Q: Which surface of the target does the binder cover?

A: In the models, this nanobody covers a mostly helical face of an HPt domain-containing protein from unclassified Betaproteobacteria. Every structure and binding outcome here comes from computation rather than experiment.

Q: Here are the sequences, each numbered sequentially rather than by an antibody scheme.

Target: MIILHCYRSHRMPEAFETVVVPRELETLIPAFLANRGKELDALRAALAAANFTQLREIGHRMKGVGASYGFTRISSIGAQIESAARSLDRVALAGQIEAYAGHLRSVRVVYG

Starting nanobody: EVQLVESGGGLVQAGGSLRLSCVASGITLSLYAMAWYRQPPGNERDWVATIILGYTSYADSVKGRFTVSRDNAKNTLYLQMNSLEPEDTATYYCWDLERLIWGQGTLVTVSS

Is the I52Q mutant, in the binder's CDR2, predicted to bind more or less avidly than the start?

A: Less avidly. Glutamine puts a polar amide in place of a hydrophobic side chain, but neither design settles into a reliable pose, so contacts cannot explain the drop.

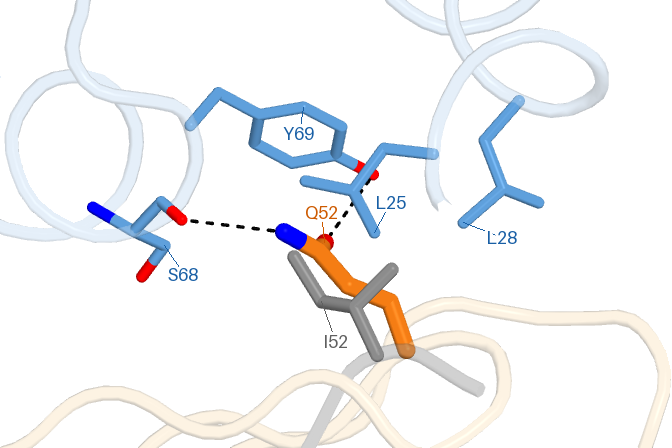
I52Q near target Leu25, Leu28, Ser68 and Tyr69, with the old side chain gray, the new one orange and target residues blue. Dashes in these pictures mark polar contacts in a single prediction; the text follows the consensus of the predictions, so the two can differ.

Q: Should Y55E, also in CDR2, bind better or worse?

A: Worse, by prediction. An aromatic ring gives way to a negative charge. The pose remains uncertain, as does the cause.

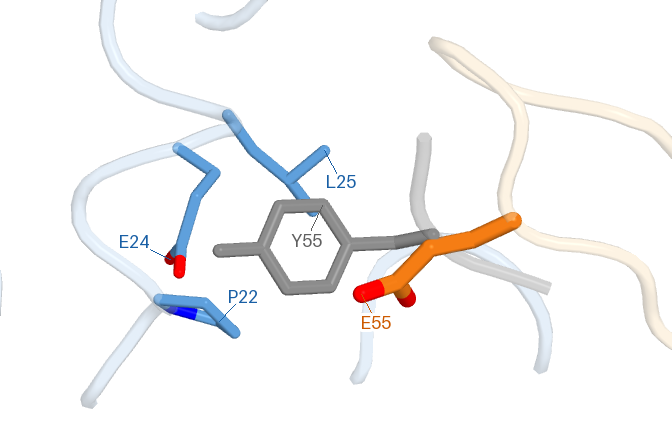
Y55E with target Pro22, Glu24 and Leu25.

Q: Does I52V raise, lower or preserve predicted binding?

A: It lowers it. Valine keeps the branched, hydrophobic character but is a carbon shorter. Size may matter here, though there is no dependable pose to show it.

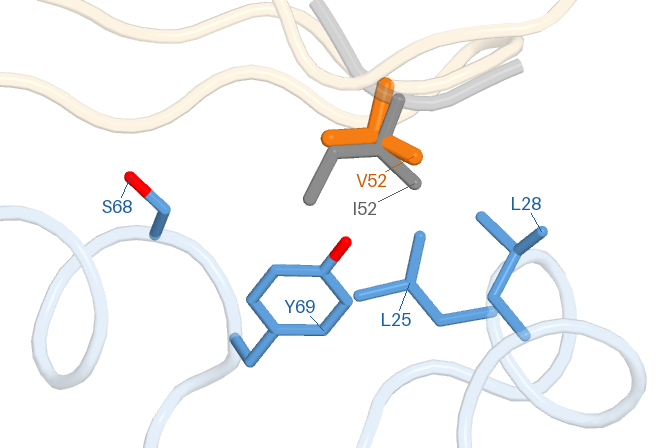
I52V with target Leu25, Leu28, Ser68 and Tyr69.

Q: Does L100I, in CDR3, represent an improvement?

A: Yes, a predicted improvement, and it becomes the best design so far. The binder now has a credible pose, with its Ile100 against target Arg61. Isoleucine branches nearer the backbone and may steady the loop, but there is no reliable earlier pose for comparison.

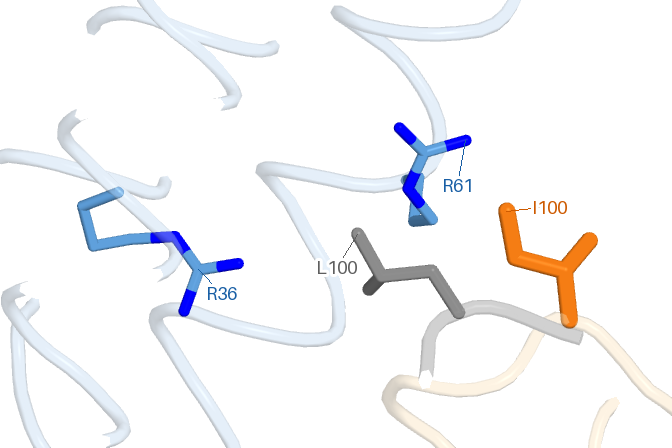
L100I with target Arg36 and Arg61.

Q: With Ile100 in place, is the effect of L53R on affinity positive, negative or null?

A: Positive in the model, so it is carried forward. In CDR2, Leu53 simply rests against target Leu28. Arginine keeps that contact and hydrogen bonds to target Thr27 and the Glu24 backbone, while the backbone of binder Gly54 gains a bond to Glu24. A long stem with a polar tip seems to suit this mixed surface.

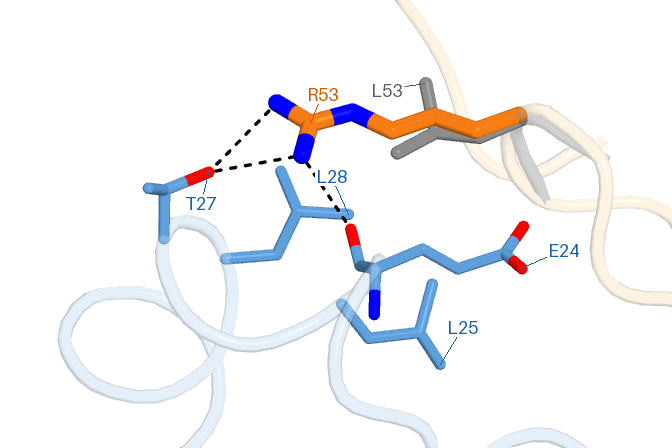
L53R with target Glu24, Leu25, Thr27 and Leu28.

Q: How does I52Q on this background stack up against the best design so far?

A: Far behind it in predicted binding. Binder Ile52 nestles against target Leu25 and Tyr69, whereas the glutamine mutant has no trustworthy pose. That hydrophobic patch probably accommodates an amide poorly.

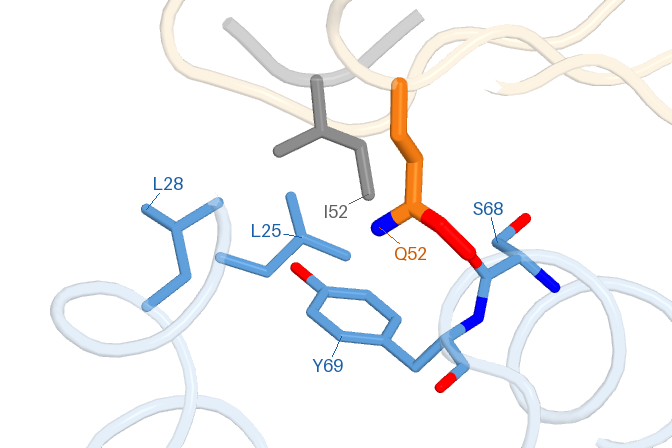
I52Q with target Leu25, Leu28, Ser68 and Tyr69.

Q: Is S57R+L97D, spanning CDR2 and CDR3, expected to bind more or less avidly?

A: Far less avidly. Binder position 57 shifts its hydrogen bond from the backbone of target Ser68 to that of Ala67. Position 97 trades hydrophobic contact with target Val65 and Tyr69 for a salt bridge to Arg36, which binder Glu98 loses. Binder Tyr32 and Ala33 gain contacts, but the Gly54 and Tyr55 backbones release target Glu24. This mutant cannot separate the two changes' effects.

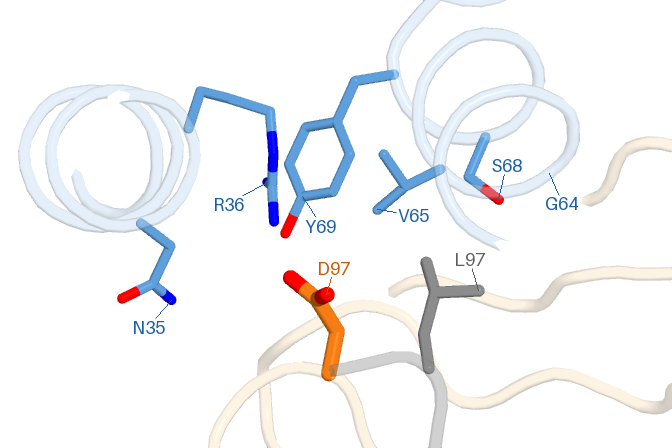
L97D with target Asn35, Arg36, Gly64, Val65, Ser68 and Tyr69.

Q: Would I52Q+S57R bind better or worse?

A: Far worse, the prediction says. Binder Ile52 contacts target Leu25 and Tyr69, and binder Ser57 bonds to the target's Ser68 backbone, but the mutant cannot be placed with confidence. I52Q alone does similar damage, so the arginine's role is unclear.

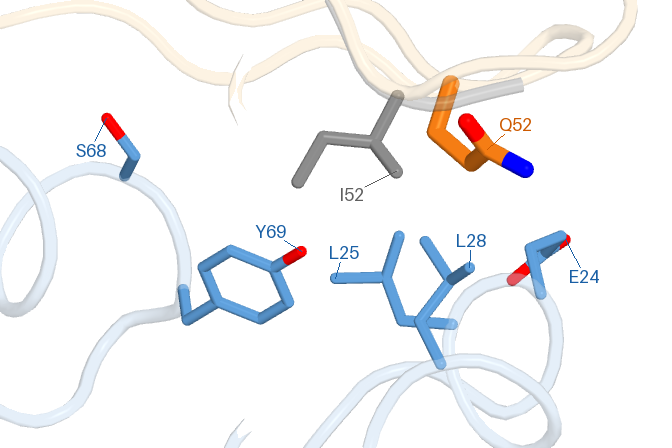
I52Q with target Glu24, Leu25, Leu28, Ser68 and Tyr69.

Q: Does L97K raise, lower or preserve computed binding?

A: It lowers it sharply, and no convincing pose emerges. Lysine brings a charge to where binder Leu97 meets target Val65 and Tyr69, a spot that plausibly prefers a nonpolar neighbor.

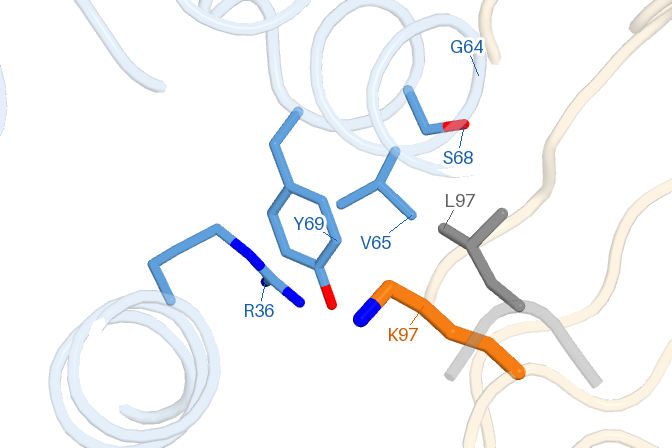
L97K laid onto the earlier design's pose, with target Arg36, Gly64, Val65, Ser68 and Tyr69.

Q: Is L97Y an improvement?

A: No, a large predicted regression. The tyrosine still touches target Val65 and bonds through its backbone to Asn35, but loses Tyr69. Binder Ile52 and Trp95 gain contacts, yet Trp47 loses its hydrogen bond to target Ser68, and the binder's Gly54 and Tyr55 lose theirs to Glu24. The bulky ring may push the binder out of register.

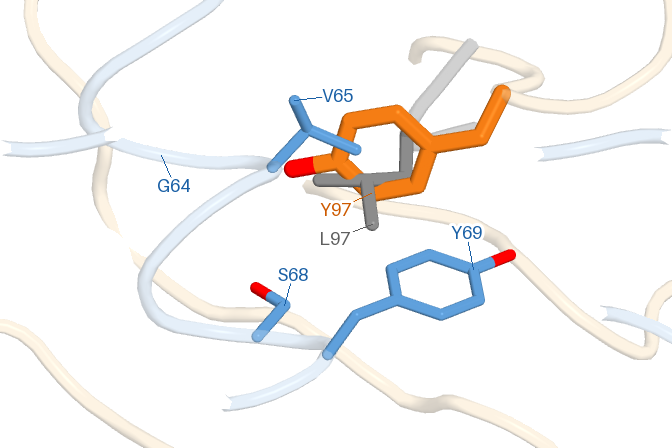
L97Y with target Gly64, Val65, Ser68 and Tyr69.

Q: Is the effect of Y32N, in CDR1, positive, negative or null?

A: Negative for predicted affinity. Neither the tyrosine nor the smaller asparagine touches the target consistently, so contacts leave this unexplained.

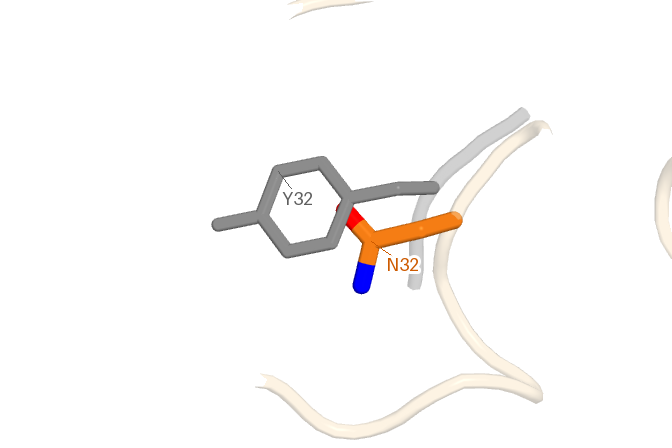
Y32N, with no target residue close enough to be drawn.

Q: How does E98D, in CDR3, stack up against the best design so far?

A: Far behind it, as modelled. Binder Glu98 lies against target Asn35 and forms a salt bridge with Arg36, while aspartate instead hydrogen bonds to Tyr69. Binder Ala33 and Trp95 add contacts, and Ser57 loses its bond to target Ser68. The charge is unchanged, so the shorter reach is the likely problem.

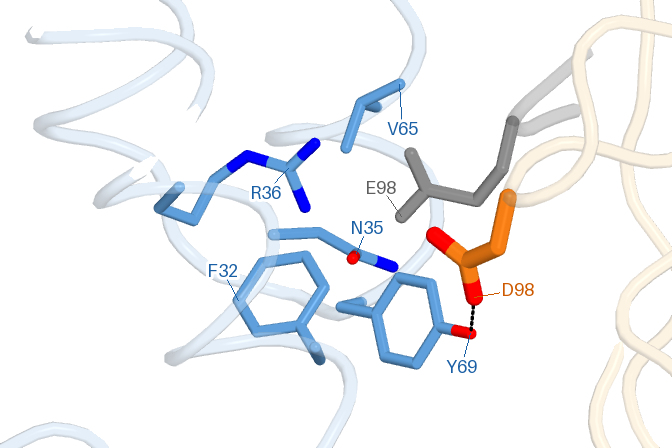
E98D with target Phe32, Asn35, Arg36, Val65 and Tyr69.

Q: Is T50S+G54S, both in CDR2, predicted to bind more or less avidly?

A: More avidly, making it the best design so far. Binder Ser50 keeps threonine's close contact and hydrogen bond with target Ser68. Binder Ser54 retains glycine's backbone bond to target Glu24 and adds another through its hydroxyl, a natural partner for an acid. Binder Ile52 now also touches target Ser68, while Ser57 lets go of it. Neither change appears alone, so the credit stays with the pair.

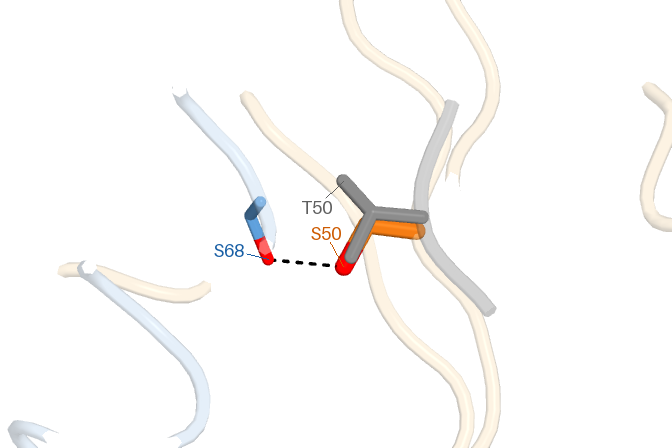
T50S with target Ser68.

Q: With both serines present, should I52Q bind better or worse?

A: Far worse, according to the model. Binder Ile52 sits against target Leu25, Ser68 and Tyr69. Glutamine touches Leu25, Leu28 and Tyr69 and even hydrogen bonds to the tyrosine, but binder Trp47 loses its bond to target Ser68. The new bond apparently does not repay the cost of burying an amide.

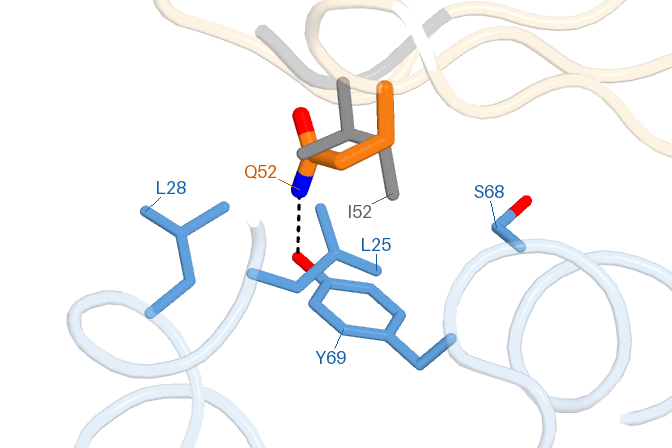
I52Q with target Leu25, Leu28, Ser68 and Tyr69.

Q: Does L97D by itself raise, lower or preserve predicted binding?

A: It lowers it greatly. Binder Leu97 now only grazes target Val65, Ser68 and Tyr69, and aspartate contacts just Val65. Binder Tyr37 and Glu44 gain contacts with target His60 and Arg86, respectively, but Glu98 loses Asn35 and its Arg36 salt bridge. A charge beside the valine may unsettle the loop.

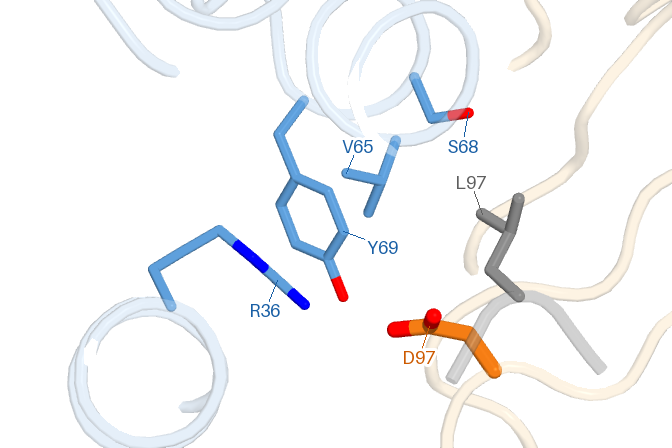
L97D with target Arg36, Val65, Ser68 and Tyr69.

Q: Does L97N represent an improvement?

A: No, a large regression in expected binding. Where leucine brushes the target, asparagine rests on Val65 and hydrogen bonds to Ser68, and binder Glu44 moves away from the like-charged target Glu82. Those contacts do not explain the loss. Since charged, polar and aromatic replacements all fare badly, leucine's shape and hydrophobicity may be what positions CDR3.

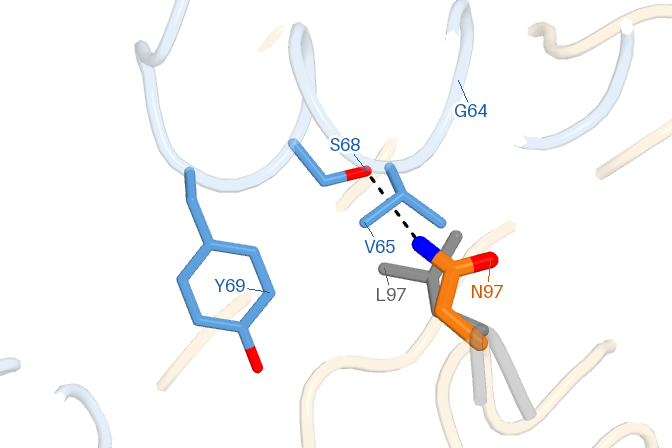
L97N with target Gly64, Val65, Ser68 and Tyr69.

Q: Which design is best overall?

A: The one carrying T50S+L53R+G54S+L100I. Its predicted binding is far better than the start's, and its modelled interface is confident.

Final nanobody: EVQLVESGGGLVQAGGSLRLSCVASGITLSLYAMAWYRQPPGNERDWVASIIRSYTSYADSVKGRFTVSRDNAKNTLYLQMNSLEPEDTATYYCWDLERIIWGQGTLVTVSS

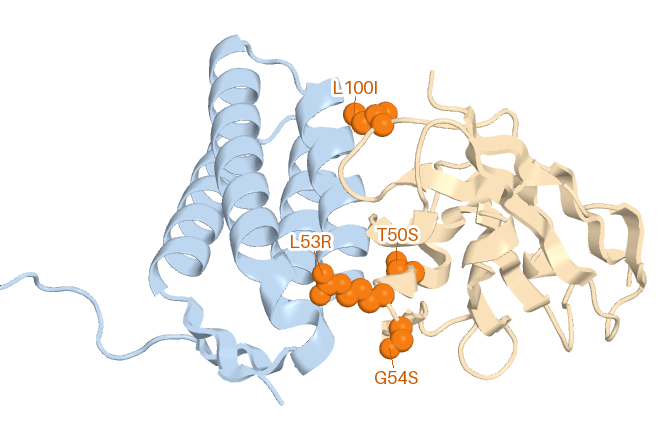
The whole final complex, with the target pale blue, the binder pale orange and side chains that differ from the start as orange spheres.

Q: What does this target want from a binder?

A: The predictions favor a hydrophobic center with polar anchors around it. At the center, binder Ile52 meets target Leu25, Ser68 and Tyr69, with binder Ala33 also against Tyr69 and Tyr55 against Pro22 and Leu25.

Around target Glu24, they favor hydrogen bond donors: the binder's long Arg53, which also reaches Thr27 and Leu28, its small Ser54, and its backbone at 54 and 55. Target Ser68 takes bonds from binder Ser50 and Trp47. In CDR3, position 98 needs glutamate's reach to target Arg36, leucine is preferred at 97, and isoleucine beats leucine at 100, though without a steady final contact.

The framework contributes too, although no mutant probes it. Binder Trp47 covers target Gly64 and Ala67, the binder's Arg45 backbone bonds to His60, and binder Glu44 pairs with target Arg56 and Arg86 despite nearby Glu82.

The models argue against a polar or smaller residue at binder position 52, charge, an amide or a bulky ring at 97, a shorter acid at 98, glutamate at 55 and asparagine at 32. A new hydrogen bond or salt bridge does not ensure a predicted gain, especially when existing anchors are lost.